# Substitutions in a nanobody against Brevibacterium flavin oxidoreductase

The target was a flavin oxidoreductase from Brevibacterium: MSADPEDFKHAFRHHPAGVAVITAQSPDGPIGLTVSSLASVTLQPPMLHFSVSTARYSASRLLGAETFVVNTLGAEHAEIARAFARSDGPRFTPEQGFATLEGGDPYLPGAHAVLHCRFASQTPAGDSTVCVGEITDIITAEPGRALVYVDREFYALDAADRI

The starting nanobody, numbered sequentially rather than by an antibody scheme: QVQLQESGGGLVQAGGSLRLSCAASGRTLSTFDVAWFRQTPGKEREFVAAISASGGDTLYADSVKGRLTISRGNAKNTVSLQMNVLKPDDTAVYYCAAPEGLIDSYYAYWGQGTQVTVSS

Predicted starting complex, target first:
Amino acid sequence: MSADPEDFKHAFRHHPAGVAVITAQSPDGPIGLTVSSLASVTLQPPMLHFSVSTARYSASRLLGAETFVVNTLGAEHAEIARAFARSDGPRFTPEQGFATLEGGDPYLPGAHAVLHCRFASQTPAGDSTVCVGEITDIITAEPGRALVYVDREFYALDAADRI
Amino acid sequence: QVQLQESGGGLVQAGGSLRLSCAASGRTLSTFDVAWFRQTPGKEREFVAAISASGGDTLYADSVKGRLTISRGNAKNTVSLQMNVLKPDDTAVYYCAAPEGLIDSYYAYWGQGTQVTVSS
Repeated sequence: MSADPEDFKHAFRHHPAGVAVITAQSPDGPIGLTVSSLASVTLQPPMLHFSVSTARYSASRLLGAETFVVNTLGAEHAEIARAFARSDGPRFTPEQGFATLEGGDPYLPGAHAVLHCRFASQTPAGDSTVCVGEITDIITAEPGRALVYVDREFYALDAADRI
Repeated sequence: QVQLQESGGGLVQAGGSLRLSCAASGRTLSTFDVAWFRQTPGKEREFVAAISASGGDTLYADSVKGRLTISRGNAKNTVSLQMNVLKPDDTAVYYCAAPEGLIDSYYAYWGQGTQVTVSS
């Protein structure tokens, strides 16, 4: 017996998450998609994980890449988060301001962190894939307000909400 | 919220064709990526095909490449799955599905399914 699908949707809809855009270069052009499943895994070696739906076009292209970049987003990046969440949203326009790492992968200058990775594993889980990446290089910036995804909406954390 | 309804299933001889449709109420399908899945009794539900919101990007399972075509009608709030050269192994209940939200990774909205039966 599996859990009630309506209870599942209720539980995760109300669970706040951080937001990142995963980017990579491929022979067919740059790849990008927004995720809300990013978390750290371990420091030594430095690893992170995220999950993607394998039925979505950008995710299927990403799973074929050797390297990728995790761009952690702040509230000032909400427009980019929305654009890369749609499979056919505007991607890598000049206004979005992506640059290129040595080796070809796109990255977002000014992201709170830019984490260059190679895949350590890809594990099927239903219609999704759980990905683990080993981080090979990190660029950080002075972080702005945190961007939070909850209840299907983006929020900026306000310093006045500190508890 | 979106409610999804599949139609177009039925009985067909091997080698034949069917066209399945997925219609939405509550919101237009042109704002969602849509996927088709199928399930036979005693097996896990399997991915069949997906189409982006604009209709410009499509994805197919290896088992159906070249025989099935997913498409959108811009003037209609529907997504279609054209099924050609059908085999008895294509016998299943076919479901259309849509994601929960903009960046969520799971399919939250499912139709009730339409039965496709392919006789040998």

None of these binders was made or tested; all structures and binding effects were predicted.

Design 1 combined D33E in the binder's CDR1 loop with E100P in CDR3. D33 had formed a salt bridge with target R56 and a hydrogen bond to S87, while E100 had paired with target R13 and R152. Predicted affinity fell below that of the starting design, which remained the current lead. No reliable pose emerged. Lost charge, proline's rigidity or the longer side chain at 33 could each have contributed.

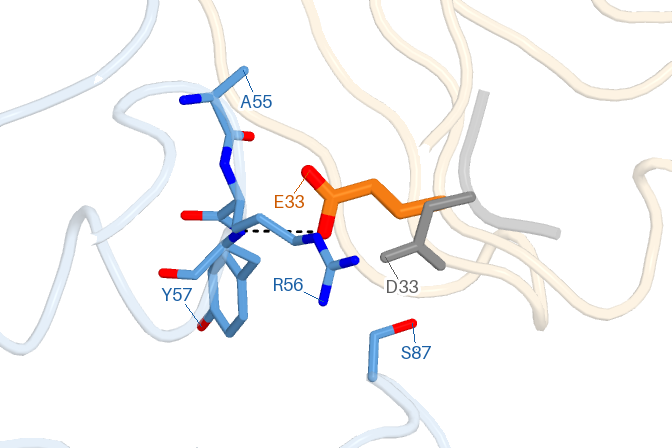
D33E near target A55, R56, Y57 and S87, with the old side chain gray, the new one orange and target residues blue. These views use one predicted model apiece and draw its polar contacts as dashes; a bond that most other predictions lack is treated as absent in the text.

Design 2 made S54G in CDR2, where serine had rested against target D88 and hydrogen-bonded to it. The model suggested essentially unchanged recognition, and serine stayed. Glycine made no lasting contact, but the backbone of binder A53 gained a hydrogen bond to target S87, possibly offsetting the loss.

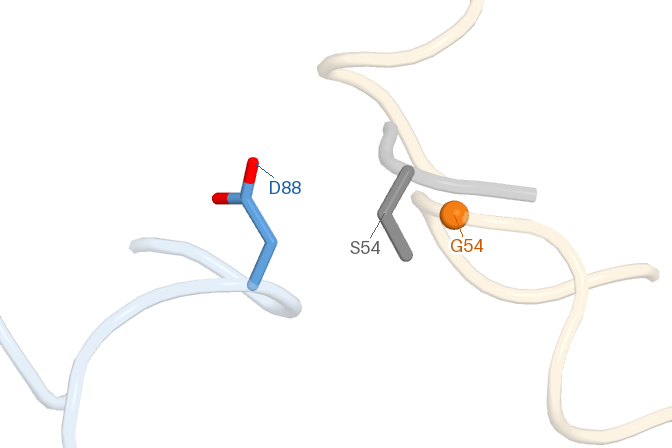
S54G beside target D88.

Design 3 introduced S105E in CDR3, where serine had only grazed target S51, S53 and S128. The prediction was no real change in affinity, so the current lead stood. Glutamate hydrogen-bonded to target S36 and S37 and, through its backbone, to S128. Binder D104 meanwhile lost its hold on target Y149, so the gains may have been cancelled next door.

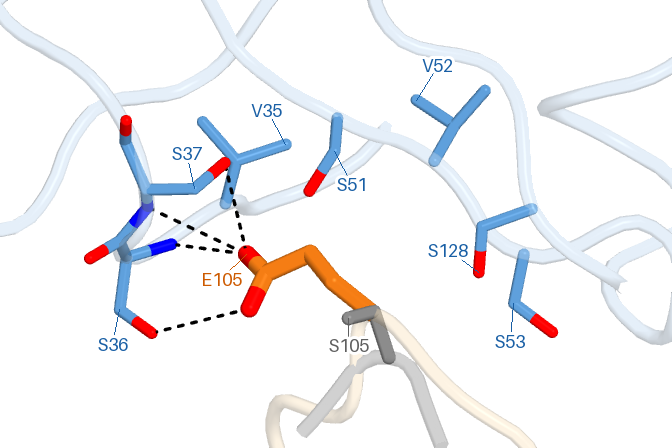
S105E with target residues including S36, S37 and S128.

Design 4 tried Y107F, removing the hydroxyl from a CDR3 ring that lay against target A55. The binder was now expected to bind more readily, and this became the current lead. Phenylalanine kept that contact, while binder D104 gained a backbone hydrogen bond to target R56 and stopped packing against Y149. A less polar ring plausibly suited alanine's methyl group.

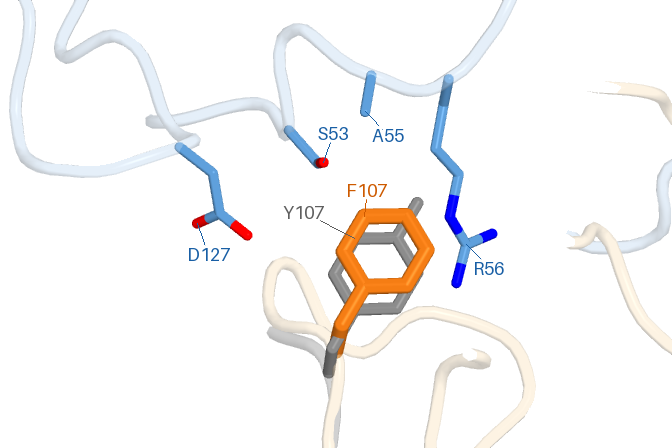
Y107F among target S53, A55, R56 and D127.

Design 5 made L59G in CDR2, where leucine had covered target A55 and S60. Computed affinity decreased relative to the current lead, and leucine was kept. Glycine held no steady contact, and new packing by binder L102 and I103 apparently could not replace the missing hydrophobic side chain.

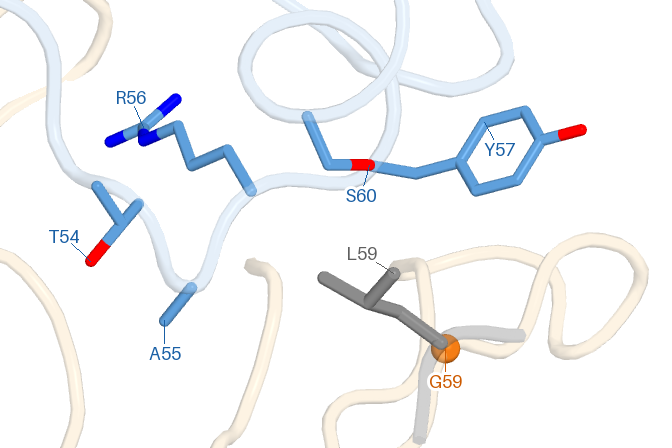
L59G with target residues including A55, Y57 and S60.

Design 6 placed Y106H in CDR3, where tyrosine had leaned on F8 and K9 in a target helix. The model suggested that this hindered recognition, so it was dropped. Histidine did not stay in touch with the target, and binder L59, I103 and D104 each lost contacts. The smaller, more polar ring probably covered the helix less well.

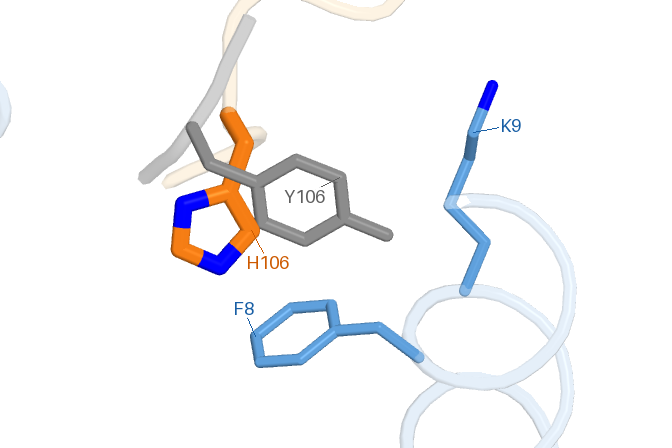
Y106H beside target F8 and K9.

Design 7 tried G101L in CDR3, where glycine had merely brushed target R56 and Y149. The predicted outcome was a gain of affinity, and L101 joined F107 in the current lead. Leucine packed against target Y149, and binder T31 reached target D88. Covering the aromatic ring may have outweighed the loss of binder E100's salt bridge to target R13.

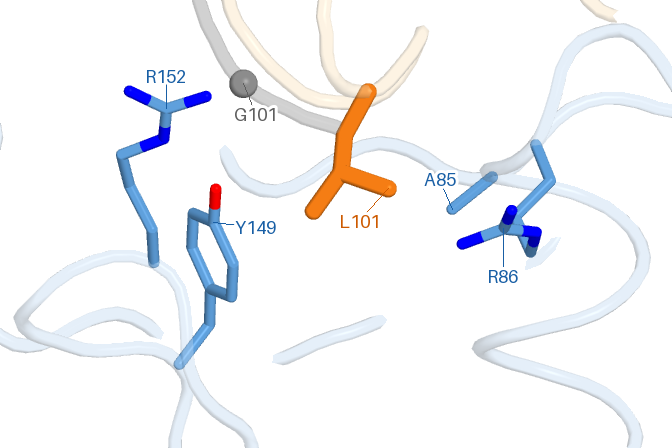
G101L among target A85, R86, Y149 and R152.

Design 8 paired L102E with I103V in CDR3. L102 had contacted target R56 and A85 through S87; I103 had nestled against target T34 through S36, A85, Y149 and F154. The binder was expected to bind about as before, and the pair was not adopted. Glutamate formed salt bridges with target R56 and R91, while valine no longer reached S36 or F154. New charge pairing may have balanced reduced packing.

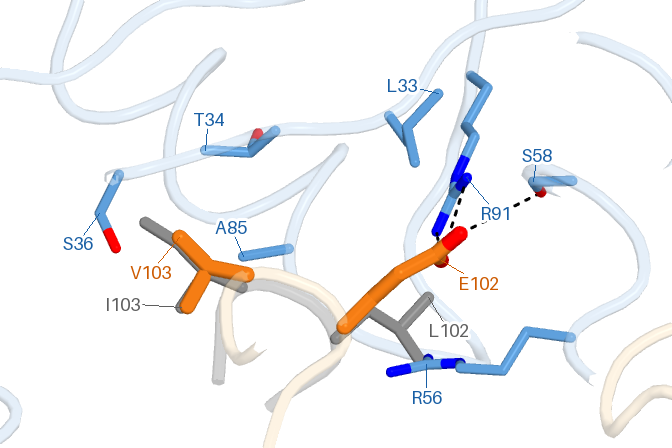
L102E and I103V with target residues including T34, R56, A85 and R91.

Design 9 made A53L in CDR2, where alanine had sat against target S87 and D88. Modelled affinity roughly matched the current lead, which was retained. Leucine still touched D88 and made a backbone hydrogen bond to S87. Extra hydrophobic bulk seemed to offer little on this polar patch.

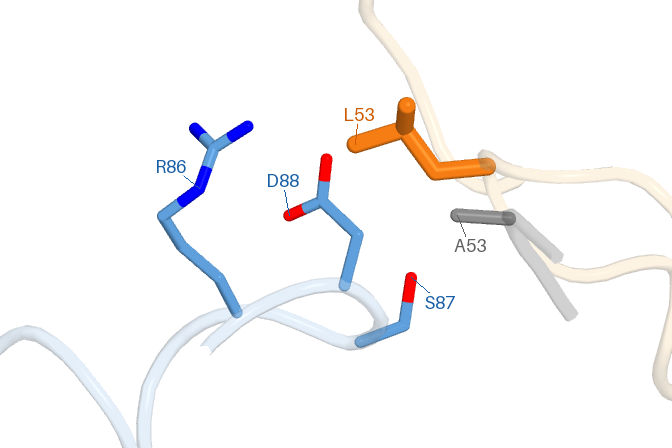
A53L near target R86, S87 and D88.

Design 10 introduced T31Y in CDR1, replacing a threonine that touched target D88. The model pointed to poorer recognition, and threonine stayed. Tyrosine found no stable partner, and binder D33 and A53 stopped packing against target S87. The large ring may have unsettled its neighbors.

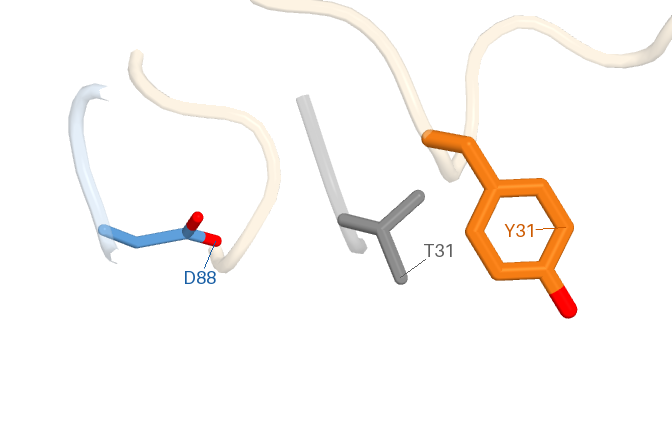
T31Y beside target D88.

Design 11 tested I103V alone, shortening the side chain that lay against target T34 through S36, A85, Y149 and F154. A gain of affinity was predicted, and V103 entered the current lead. The pose shifted: valine only skimmed target R56, binder L102 now occupied much of isoleucine's former site, and binder D33 regained its salt bridge to R56. The benefit probably came from this rearrangement, and L102E may have masked it in design 8.

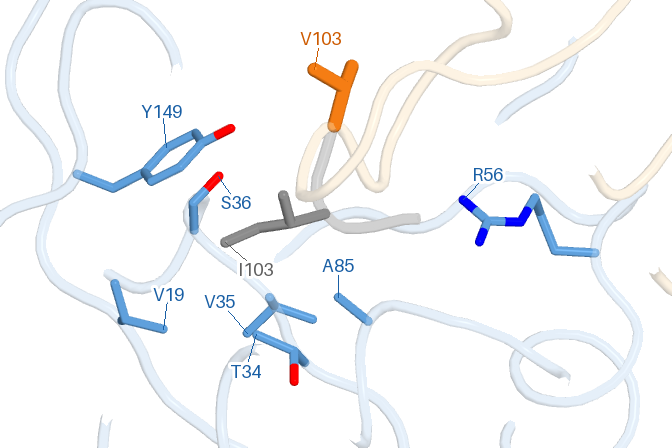
I103V with target residues including T34, R56, A85 and Y149.

Design 12 made L102I. Leucine had by then packed against target T34, A85, Y149 and F154, with a backbone hydrogen bond to S36. The binder was expected to bind less readily, so leucine remained. Isoleucine kept only A85, and although binder V103 moved in, D33 and E100 lost salt bridges. Branching closer to the backbone likely fitted this site poorly.

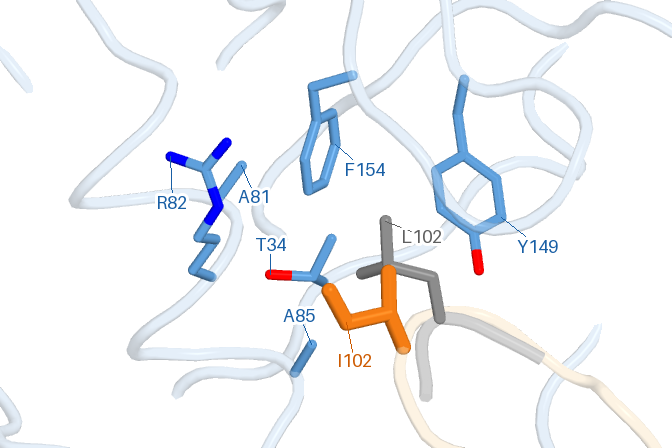
L102I with target residues including T34, A85, Y149 and F154.

Design 13 combined Y106D with the reversion F107Y. Y106 had rested on target F8 and K9, and F107 on target S53, A55 and R56. Predicted affinity fell far below that of the current lead, and both were discarded. No dependable pose was available to explain the drop. Losing the ring at 106 was a plausible cause, given design 6, but the two effects could not be separated.

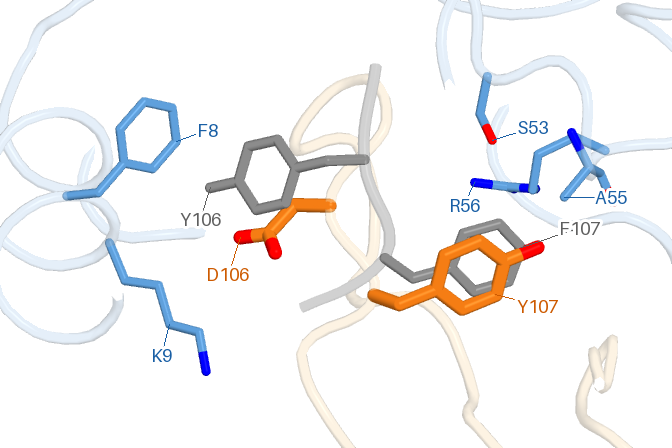
Y106D and F107Y with target F8, K9, S53, A55 and R56.

Design 14 tried D104L in CDR3, where aspartate had shared a backbone-to-backbone hydrogen bond with target S53. The model suggested impaired recognition, and aspartate was kept. Leucine settled against target T34 and A85, while binder E100 lost a salt bridge and L101 and L102 lost backbone hydrogen bonds. Another hydrophobic residue may have competed for the patch L102 already used.

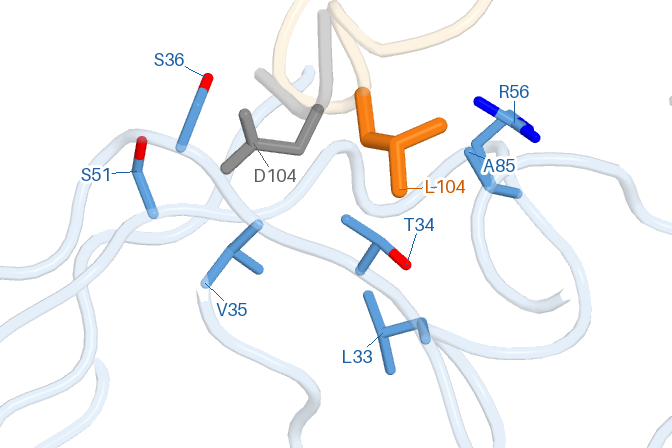
D104L with target residues including T34, S36 and A85.

Design 15 made T31V, at a threonine that now lay at the fringe of target R86. The prediction was essentially unchanged affinity, so the current lead stood. Valine was equally peripheral, and CDR3 gained some contacts while losing others. Its similarity in size to threonine may explain why it was tolerated where tyrosine was not.

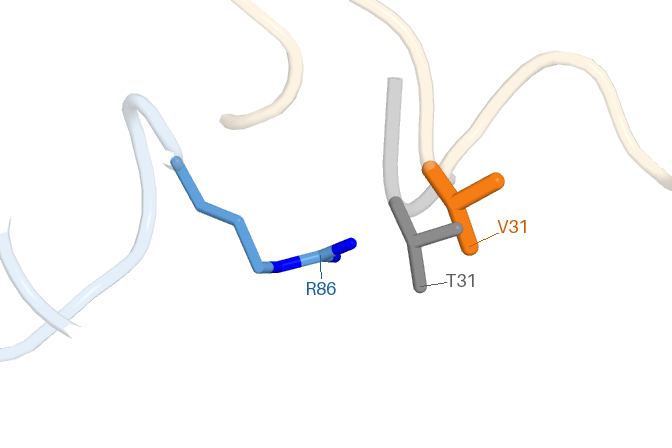
T31V beside target R86.

Design 16 combined P99D and A108E at opposite ends of CDR3. Proline had packed against target R56, and alanine's backbone had hydrogen-bonded to target K9. The binder was now expected to bind more readily, and both joined the current lead. In a shifted pose, D99 formed a salt bridge with target R152, while E108 paired with R13 and R152 and kept the K9 bond. Binder E100 switched to target R86. Complementing these arginines probably helped, though neither substitution could be credited alone.

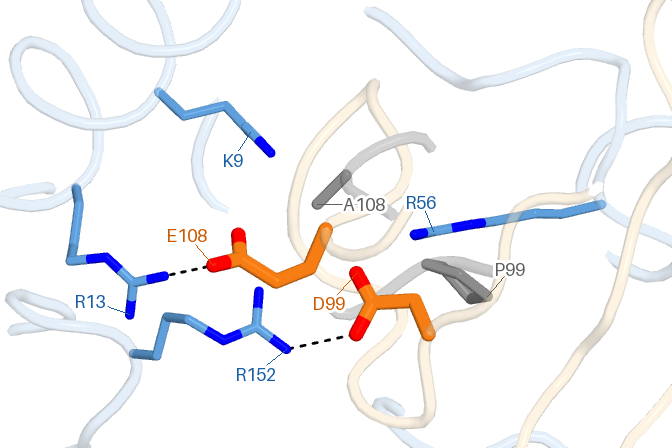
P99D and A108E with target K9, R13, R56 and R152.

Design 17 introduced S105P, where serine's backbone had hydrogen-bonded to target S128. Computed affinity was about level with the current lead, and serine stayed. Proline preserved the bond, suggesting, as glutamate had, that the side chain here mattered little.

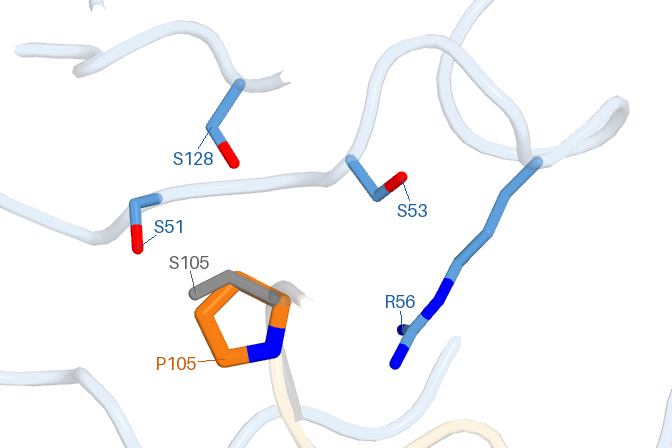
S105P among target S51, S53, R56 and S128.

The best design overall carried P99D, G101L, I103V, Y107F and A108E. It had a confidently modelled interface and was predicted to be far better than the start.

Its sequence: QVQLQESGGGLVQAGGSLRLSCAASGRTLSTFDVAWFRQTPGKEREFVAAISASGGDTLYADSVKGRLTISRGNAKNTVSLQMNVLKPDDTAVYYCAADELLVDSYFEYWGQGTQVTVSS

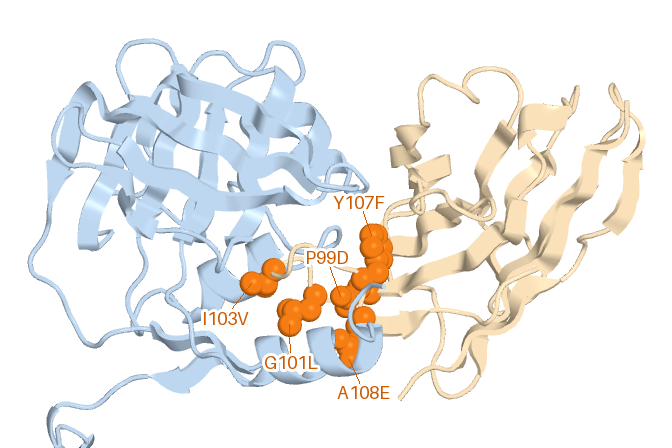
The whole final complex, with the target pale blue, the binder pale orange and side chains that differ from the start as orange spheres.

Against this target, the predictions favored a CDR3 with a hydrophobic center and acidic flanks. Binder L101, L102 and V103 together covered target T34 through S36, R56, A85 and Y149, and shape mattered: leucine was preferred to isoleucine at 102, and valine to isoleucine at 103. Around them, binder D99, E100, D104 and E108 met the positive charges of target R13, R86 and R152. The predictions also favored tyrosine at binder 106 against target F8 and K9, with phenylalanine at 107 and leucine at 59 against target A55.

Binder positions 53, 54 and 105 tolerated the substitutions tried but gained nothing from them. The predictions argued against removing the side chain at 59, shrinking the ring at 106, putting leucine at 104, adding a bulky ring at 31, or combining D33E with E100P.